Student: The target is a DUF1828 domain-containing protein from Catenibacterium.

Target sequence: MLNYQKLLMPYKNFKGEHMIVYAFVHNRSYKLSDQASTITNLIDTYQLDADKKEKISAICYMHDARIRQNEIVMNIDDDELYIKLNEFGKMLVEIENIFTQESAYSQ

Starting nanobody: QLQLVESGGGLVQAGGSMRLSCAASRNVDFPFDGWHRQAPGKQRELVAKIQDGTLNYADSVKGRFTISRDNTKNTVYLQMNSLKVEDTAVYYCAAVPRATLTLYWGQGTQVTVSS

Co-folded model of the target and the binder:
Amino acid sequence: MLNYQKLLMPYKNFKGEHMIVYAFVHNRSYKLSDQASTITNLIDTYQLDADKKEKISAICYMHDARIRQNEIVMNIDDDELYIKLNEFGKMLVEIENIFTQESAYSQ
Amino acid sequence: QLQLVESGGGLVQAGGSMRLSCAASRNVDFPFDGWHRQAPGKQRELVAKIQDGTLNYADSVKGRFTISRDNTKNTVYLQMNSLKVEDTAVYYCAAVPRATLTLYWGQGTQVTVSS
Repeated sequence: MLNYQKLLMPYKNFKGEHMIVYAFVHNRSYKLSDQASTITNLIDTYQLDADKKEKISAICYMHDARIRQNEIVMNIDDDELYIKLNEFGKMLVEIENIFTQESAYSQ
Repeated sequence: QLQLVESGGGLVQAGGSMRLSCAASRNVDFPFDGWHRQAPGKQRELVAKIQDGTLNYADSVKGRFTISRDNTKNTVYLQMNSLKVEDTAVYYCAAVPRATLTLYWGQGTQVTVSS
């Protein structure tokens, strides 16, 4: 069953677009997903090497999120949806910052 | 190179207590510290974490386990009380230093809870 909500986040990606998070409801829990947009958009502009893959994985791990074929997902119980939704958005910003802020210091 | 070394595991009777330690080889800022465990035939699961001062626990250990950090010793602890046979597993510590954002794992320490 393809029941989900498309949520415009108060955060913008590095292209200046509102980040979009998809929330799927299963019984009494939620799955948040970026539908692979974060990593896909980054690799259009930046190179994804092994160091950056490790950093992305560490950030996801810190937030109890997982990566599956560039899709970033977080499973949430229903009692902290707003807090976890905000955390998910901030996590996506942290991931983008690996690419957008690192280039300023690579000299 | 950062190394994490677990200690404190062993054999304990159900209802007993045990404290695990995870010492880091470098005194750096860690926005994340965590404990995982892996029972035979099961996947590794998060037990407890500290993320920027916020503590979280798996439901199966809430009220029985406590994670804490001693910054003067660069060590993270897992205090395990009211131990059950199902807590039997290899326990792994994990940490992410802020400067490198690299996930490090310890080698694991066996905890065996007998009835």

Tutor: The structures and effects discussed here are a model's predictions, plausible but never measured.

Student: Numbering each chain sequentially, the first variant makes the binder mutations F32→E and K49→R. F32 in CDR1 rests against target Y61 and M62, and K49 in CDR2 hydrogen-bonds to the M62 backbone. Is this pair bad news for binding?

Tutor: Yes, predicted binding suffers, so the starting nanobody remains our working design. The model cannot place the variant with confidence. A charge beside hydrophobic side chains may be costly, or arginine may fit poorly, but the two effects cannot be separated.

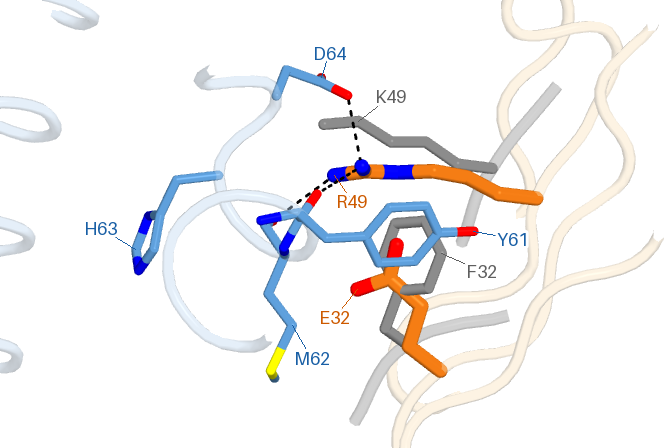
Binder K49→R and F32→E near target Y61, M62, H63 and D64, with old side chains gray, new ones orange and target residues blue. Dashes in these pictures mark polar contacts in a single prediction; the text goes by what most predictions agree on, which may be fewer bonds.

Student: How would K49→N alone, replacing the lysine that bonds to the target's M62 backbone, change engagement?

Tutor: It is predicted to weaken engagement, and no reliable pose emerges. Asparagine can donate a hydrogen bond, but it is uncharged and probably too short to reach the same partner.

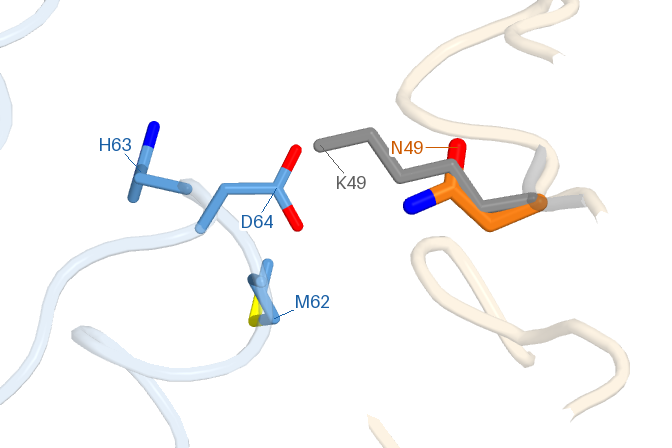
K49→N, laid onto the earlier design's pose, with target M62, H63 and D64.

Student: F32→L removes the ring that lies against target Y61 and M62. How would you characterise its impact on the bound state?

Tutor: The modelled bound state is destabilised, and its geometry becomes uncertain. Leucine is hydrophobic too, so hydrophobicity alone seems insufficient to replace phenylalanine in this design.

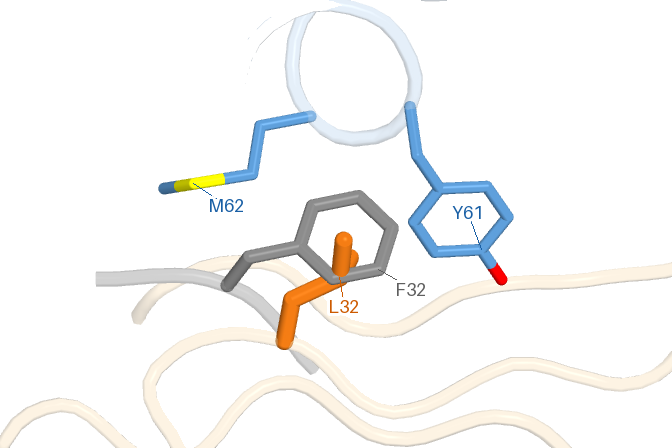
F32→L beside target Y61 and M62.

Student: Binder Q51 in CDR2 touches target M62 and hydrogen-bonds to its backbone and to H63. Is Q51→Y an improvement or a regression?

Tutor: Neither; it is predicted to perform on par, and we keep Q51. Tyrosine lies against target M62 and H63 and hydrogen-bonds to H63 and E94. However, the backbone bond disappears, as does binder P31's contact with M62, so gains and losses may cancel.

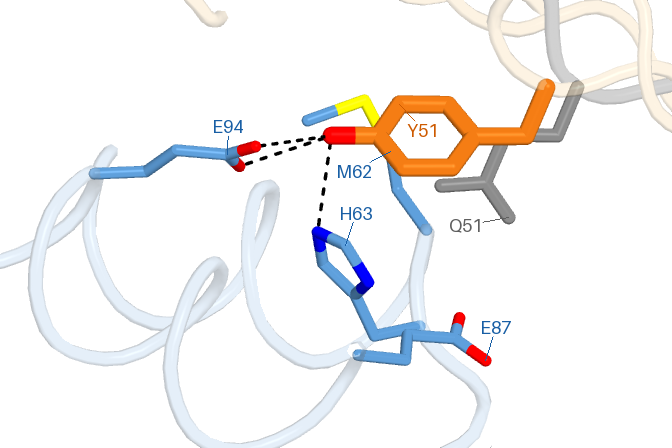
Q51→Y among target M62, H63, E87 and E94.

Student: What's the binding outcome of F32→R with L101→Y? F32 contacts target Y61 and M62, while L101 in CDR3 leans on target K55 and I59.

Tutor: A predicted reduction, with no trustworthy pose to inspect. Arginine brings charge to a hydrophobic contact and tyrosine adds bulk against a target helix, so either could be responsible.

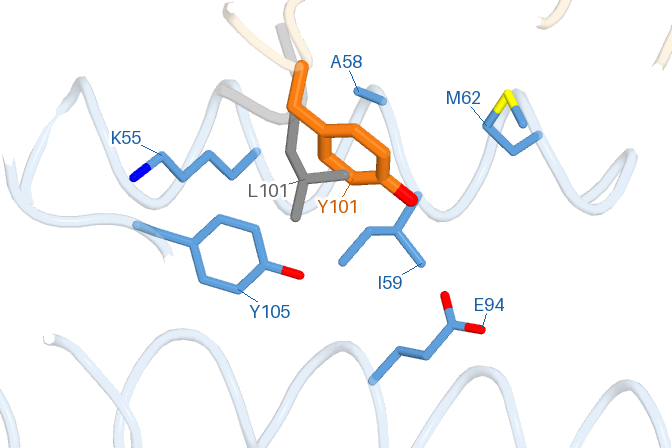
L101→Y with target K55, A58, I59, M62, E94 and Y105.

Student: The next variant combines L101→P and L103→I. The first leucine touches target K55 and I59, the second Y61. For deciding what to keep, should it bind worse than the working design?

Tutor: Yes, it is expected to bind worse, and its placement is unclear. Proline restricts the backbone and isoleucine branches close to it, so together they might reshape CDR3.

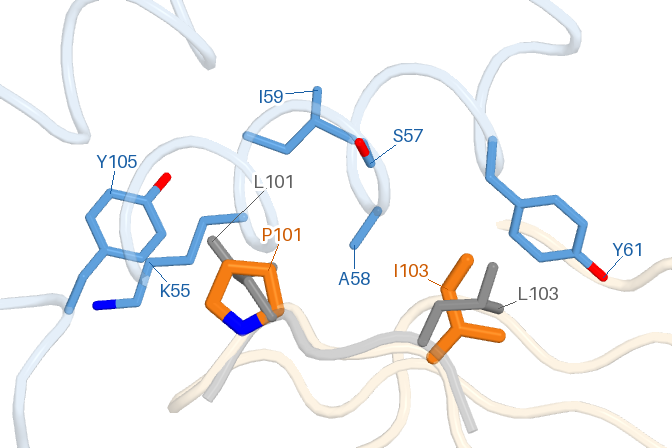
L101→P and L103→I near target K55, S57, A58, I59, Y61 and Y105.

Student: Is F32→M bad news for binding, given that the phenylalanine sits against target Y61 and M62?

Tutor: Yes, computed binding suffers, and the model settles on no dependable arrangement. Flexible methionine may support this contact less well than a rigid ring does.

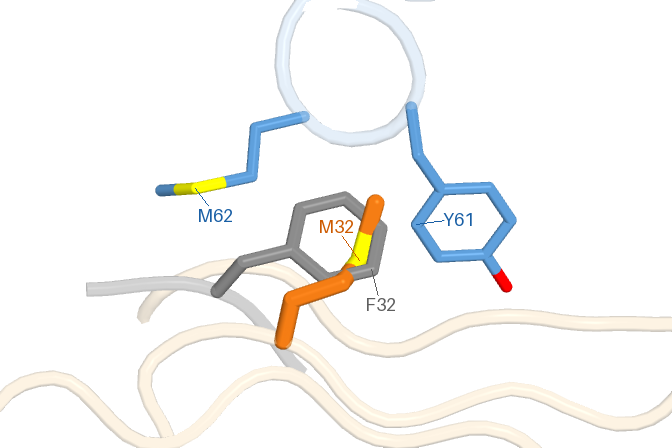
F32→M next to target Y61 and M62.

Student: How would F32→Y, adding a hydroxyl to the ring that meets target Y61 and M62, change engagement?

Tutor: It weakens predicted engagement, so the working design is still the starting one. The hydroxyl may be hard to accommodate among the present neighbours, but without a credible pose the contacts offer no explanation.

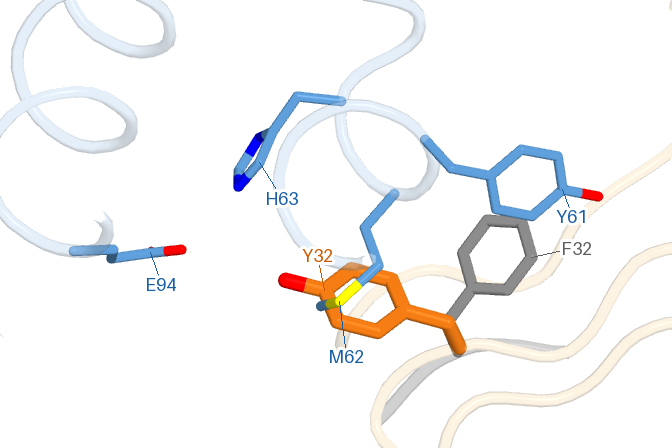
F32→Y, overlaid on the earlier design's pose, with target Y61, M62, H63 and E94.

Student: Binder P31 in CDR1 touches target M62. What does P31→R do to the bound state?

Tutor: The modelled bound state is stabilised, and this becomes the working design. Arginine keeps the M62 contact and adds a salt bridge to target E94. Elsewhere, binder L101 gains contact with target Y105, while binder Q51 loses its hydrogen bond to H63. Arginine probably suits this spot because its long stem can rest on methionine while its charged tip reaches glutamate.

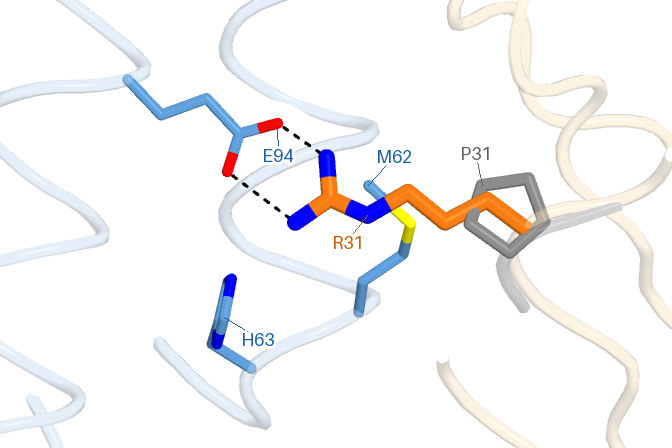
P31→R with target M62, H63 and E94.

Student: Binder T102 in CDR3 only grazes target A58. Is T102→K an improvement or a regression over the design carrying R31?

Tutor: A predicted improvement, so K102 joins R31 in the working design. The lysine forms salt bridges with target D51 and E54. The likely benefit is that a nearly idle position now offers a long, positive side chain to an acidic patch.

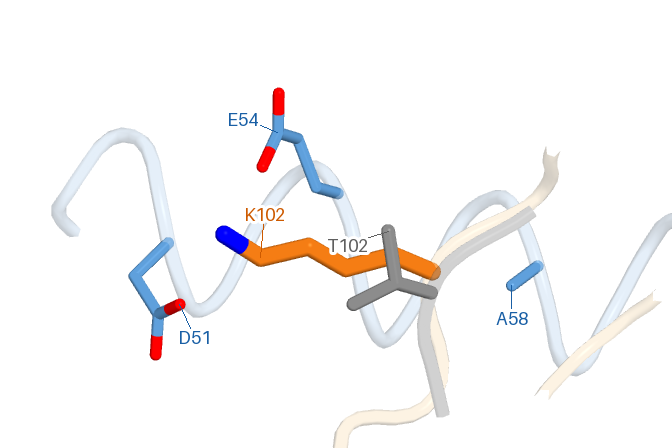
T102→K with target D51, E54 and A58.

Student: What's the binding outcome of R31→K with T100→V? R31 touches target M62 and pairs with E94, while T100 just brushes target K55.

Tutor: A reduction in predicted binding. K31 keeps the M62 contact but lacks the salt bridge, and V100 still hardly reaches K55. Binder L103 gains contact with target A58, and binder K102 loses its bridge to target D51. Losing the E94 pairing is a plausible cause, though neither mutation is isolated.

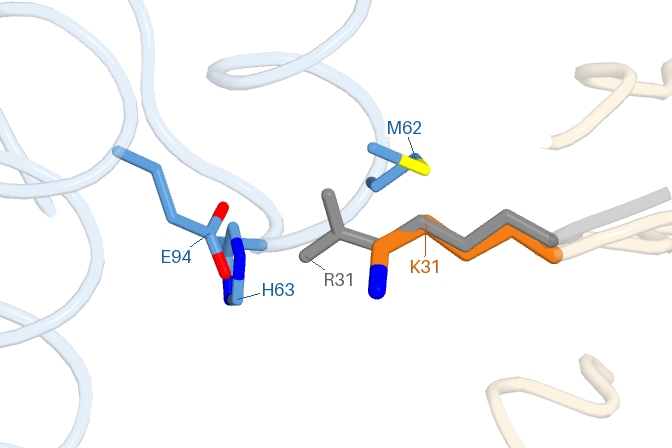
R31→K beside target M62, H63 and E94.

Student: Now F32→N comes with L101→P, replacing the ring on target Y61 and M62 and the leucine on target K55 and I59. Should this variant bind worse than the working design?

Tutor: No, it is expected to bind about the same, and the working design stays. N32 retains M62 and P101 retains I59. Binder K49 gains a salt bridge to target D64 and binder V96 reaches target Y61, while K102 loses target D51. The new contacts may compensate. Both positions figured in earlier setbacks, so R31 and K102 may also make the interface more forgiving.

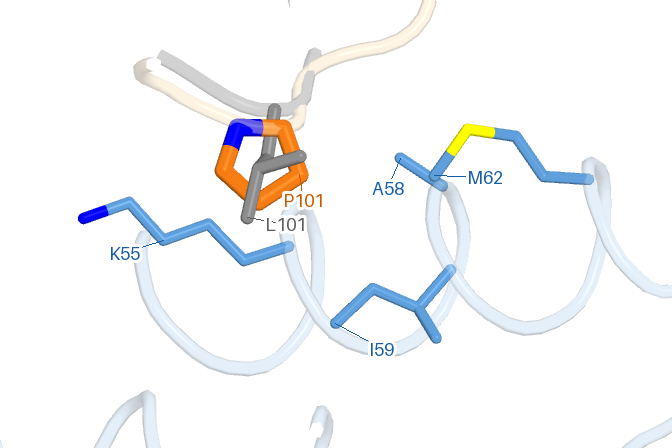
L101→P near target K55, A58, I59 and M62.

Student: How would L101→W, at that same contact with target K55 and I59, change engagement?

Tutor: It greatly weakens predicted engagement, leaving no convincing pose. Tryptophan may be too large for the space against this helix, which would also fit the setback in the variant containing L101→Y.

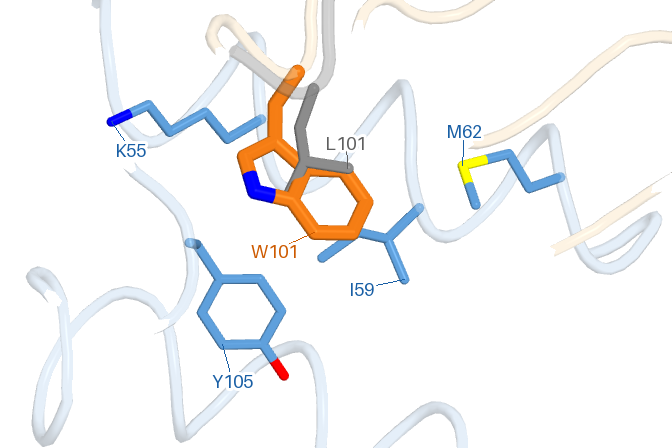
L101→W with target K55, I59, M62 and Y105.

Student: K49→L replaces the lysine that hydrogen-bonds to the target's M62 backbone. How would you characterise the impact on the bound state?

Tutor: The modelled bound state is strongly destabilised, and the binder cannot be positioned reliably. Leucine's side chain cannot donate that bond. Since the asparagine and arginine variants also fare worse, lysine's particular reach and charged tip probably both matter.

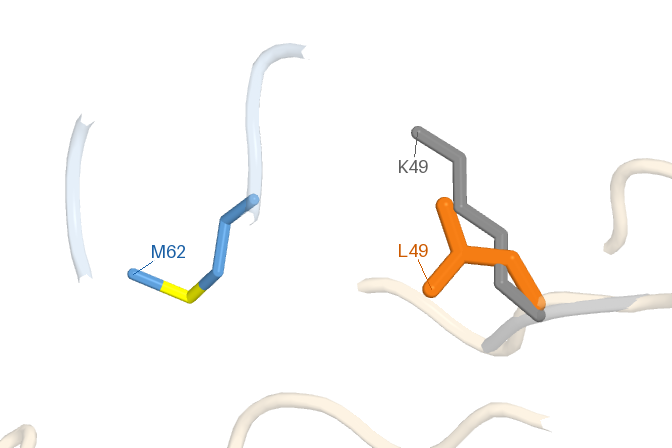
K49→L, superimposed on the earlier design's pose, with target M62.

Student: Take F32→Y together with Q51→L. F32 contacts target Y61 and M62, and Q51 touches M62 and bonds to its backbone. Improvement or regression?

Tutor: A predicted improvement, and both mutations enter the working design. Y32 rests on target M62, and L51 on M62 and H63. Binder K49 gains a salt bridge to target D64, while K102 loses its bridge to target D51. Leucine's hydrophobic contact and the new charge pair may outweigh the lost bonds. F32→Y alone is unfavourable in the starting design, so either its surroundings matter or L51 offsets its cost; no variant tells these apart.

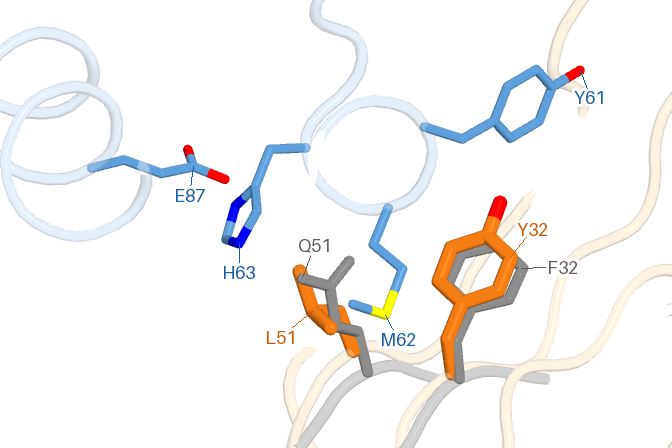
Q51→L and F32→Y among target Y61, M62, H63 and E87.

Student: What's the binding outcome of Y32→V with K102→H? In the working design, Y32 touches target M62, and K102 now only skims target E54.

Tutor: A large predicted reduction. V32 contacts target Y61 and M62, and H102 touches and hydrogen-bonds to E54. Binder V96 gains target Y61, while L51 loses target H63. These contacts do not explain so large a drop. Losing the ring's bulk or lysine's positive charge could contribute, since histidine is mostly neutral.

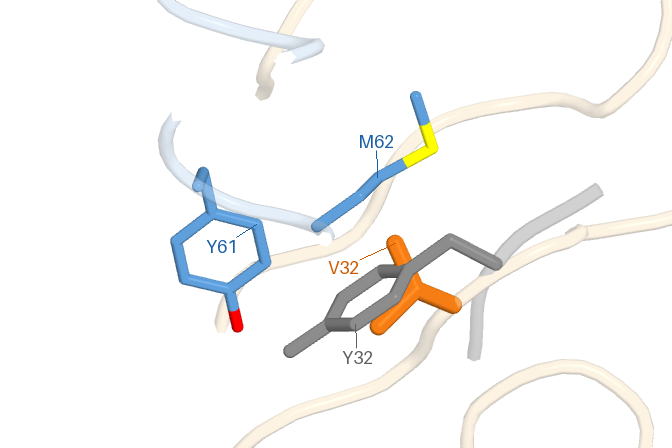
Y32→V beside target Y61 and M62.

Student: Binder L103 lies against target Y61. Is L103→I on its own bad news for binding?

Tutor: No, the prediction is neutral, and we keep leucine. Isoleucine still contacts Y61, suggesting that a similarly sized hydrophobic side chain serves equally well.

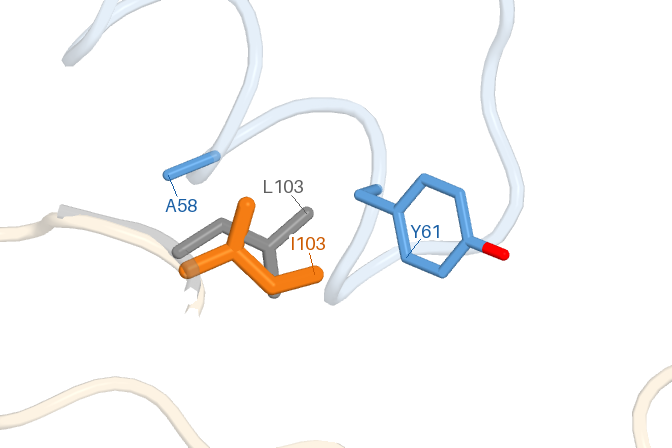
L103→I with target A58 and Y61.

Student: How would L103→Q, at that same contact with target Y61, change engagement?

Tutor: It is predicted to weaken engagement. Glutamine also touches Y61, so no lost contact accounts for the result. Its polar amide is probably a poorer partner for the aromatic ring than leucine or isoleucine.

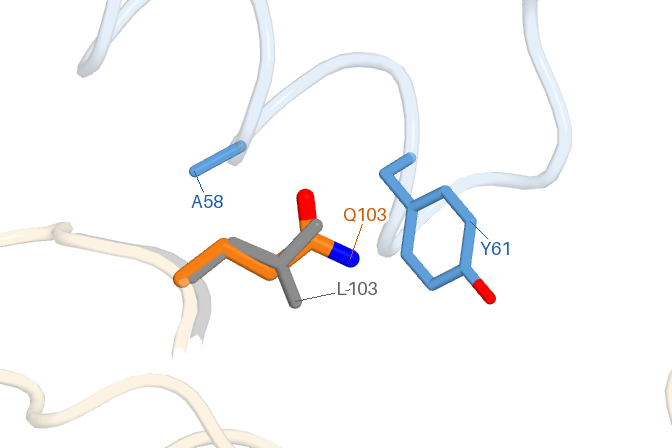
L103→Q with target A58 and Y61.

Student: Which design comes out best overall?

Tutor: The one carrying P31→R, F32→Y, Q51→L and T102→K. It is predicted to bind far better than the starting nanobody, and its interface is modelled with confidence.

Final sequence: QLQLVESGGGLVQAGGSMRLSCAASRNVDFRYDGWHRQAPGKQRELVAKILDGTLNYADSVKGRFTISRDNTKNTVYLQMNSLKVEDTAVYYCAAVPRATLKLYWGQGTQVTVSS

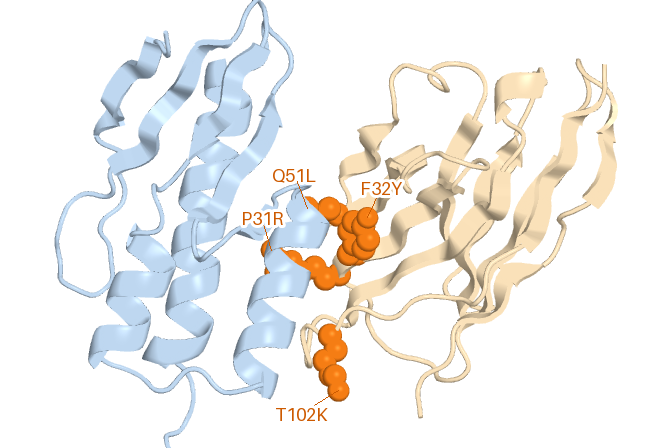
The whole final complex, with the target pale blue, the binder pale orange and side chains that differ from the start as orange spheres.

Student: What does this target want from a binder?

Tutor: The predictions favour hydrophobic cover over target Y61 and M62, flanked by positive charges. Binder R31, Y32, L51 and V96 gather around M62. Binder L103 and the framework residues H36 and W105 lie against Y61, with H36 also hydrogen-bonding to it, though no variant alters H36, V96 or W105.

For the binder's charges, they favour arginine at 31 to pair with target E94, and lysine at 49 to reach the target's M62 backbone and D64. Lysine at 102 is also favoured near target D51 and E54, although its salt bridges do not persist in the final design. Tyrosine at 32 is supported only alongside leucine at 51. Position 101 suits leucine, against target K55, and 103 takes leucine or isoleucine.

The predictions argue against replacing K49, putting a bulky aromatic at 101 or making 103 polar. Most variants that alter position 32 also fare worse, so a mutation there is best judged together with its neighbours.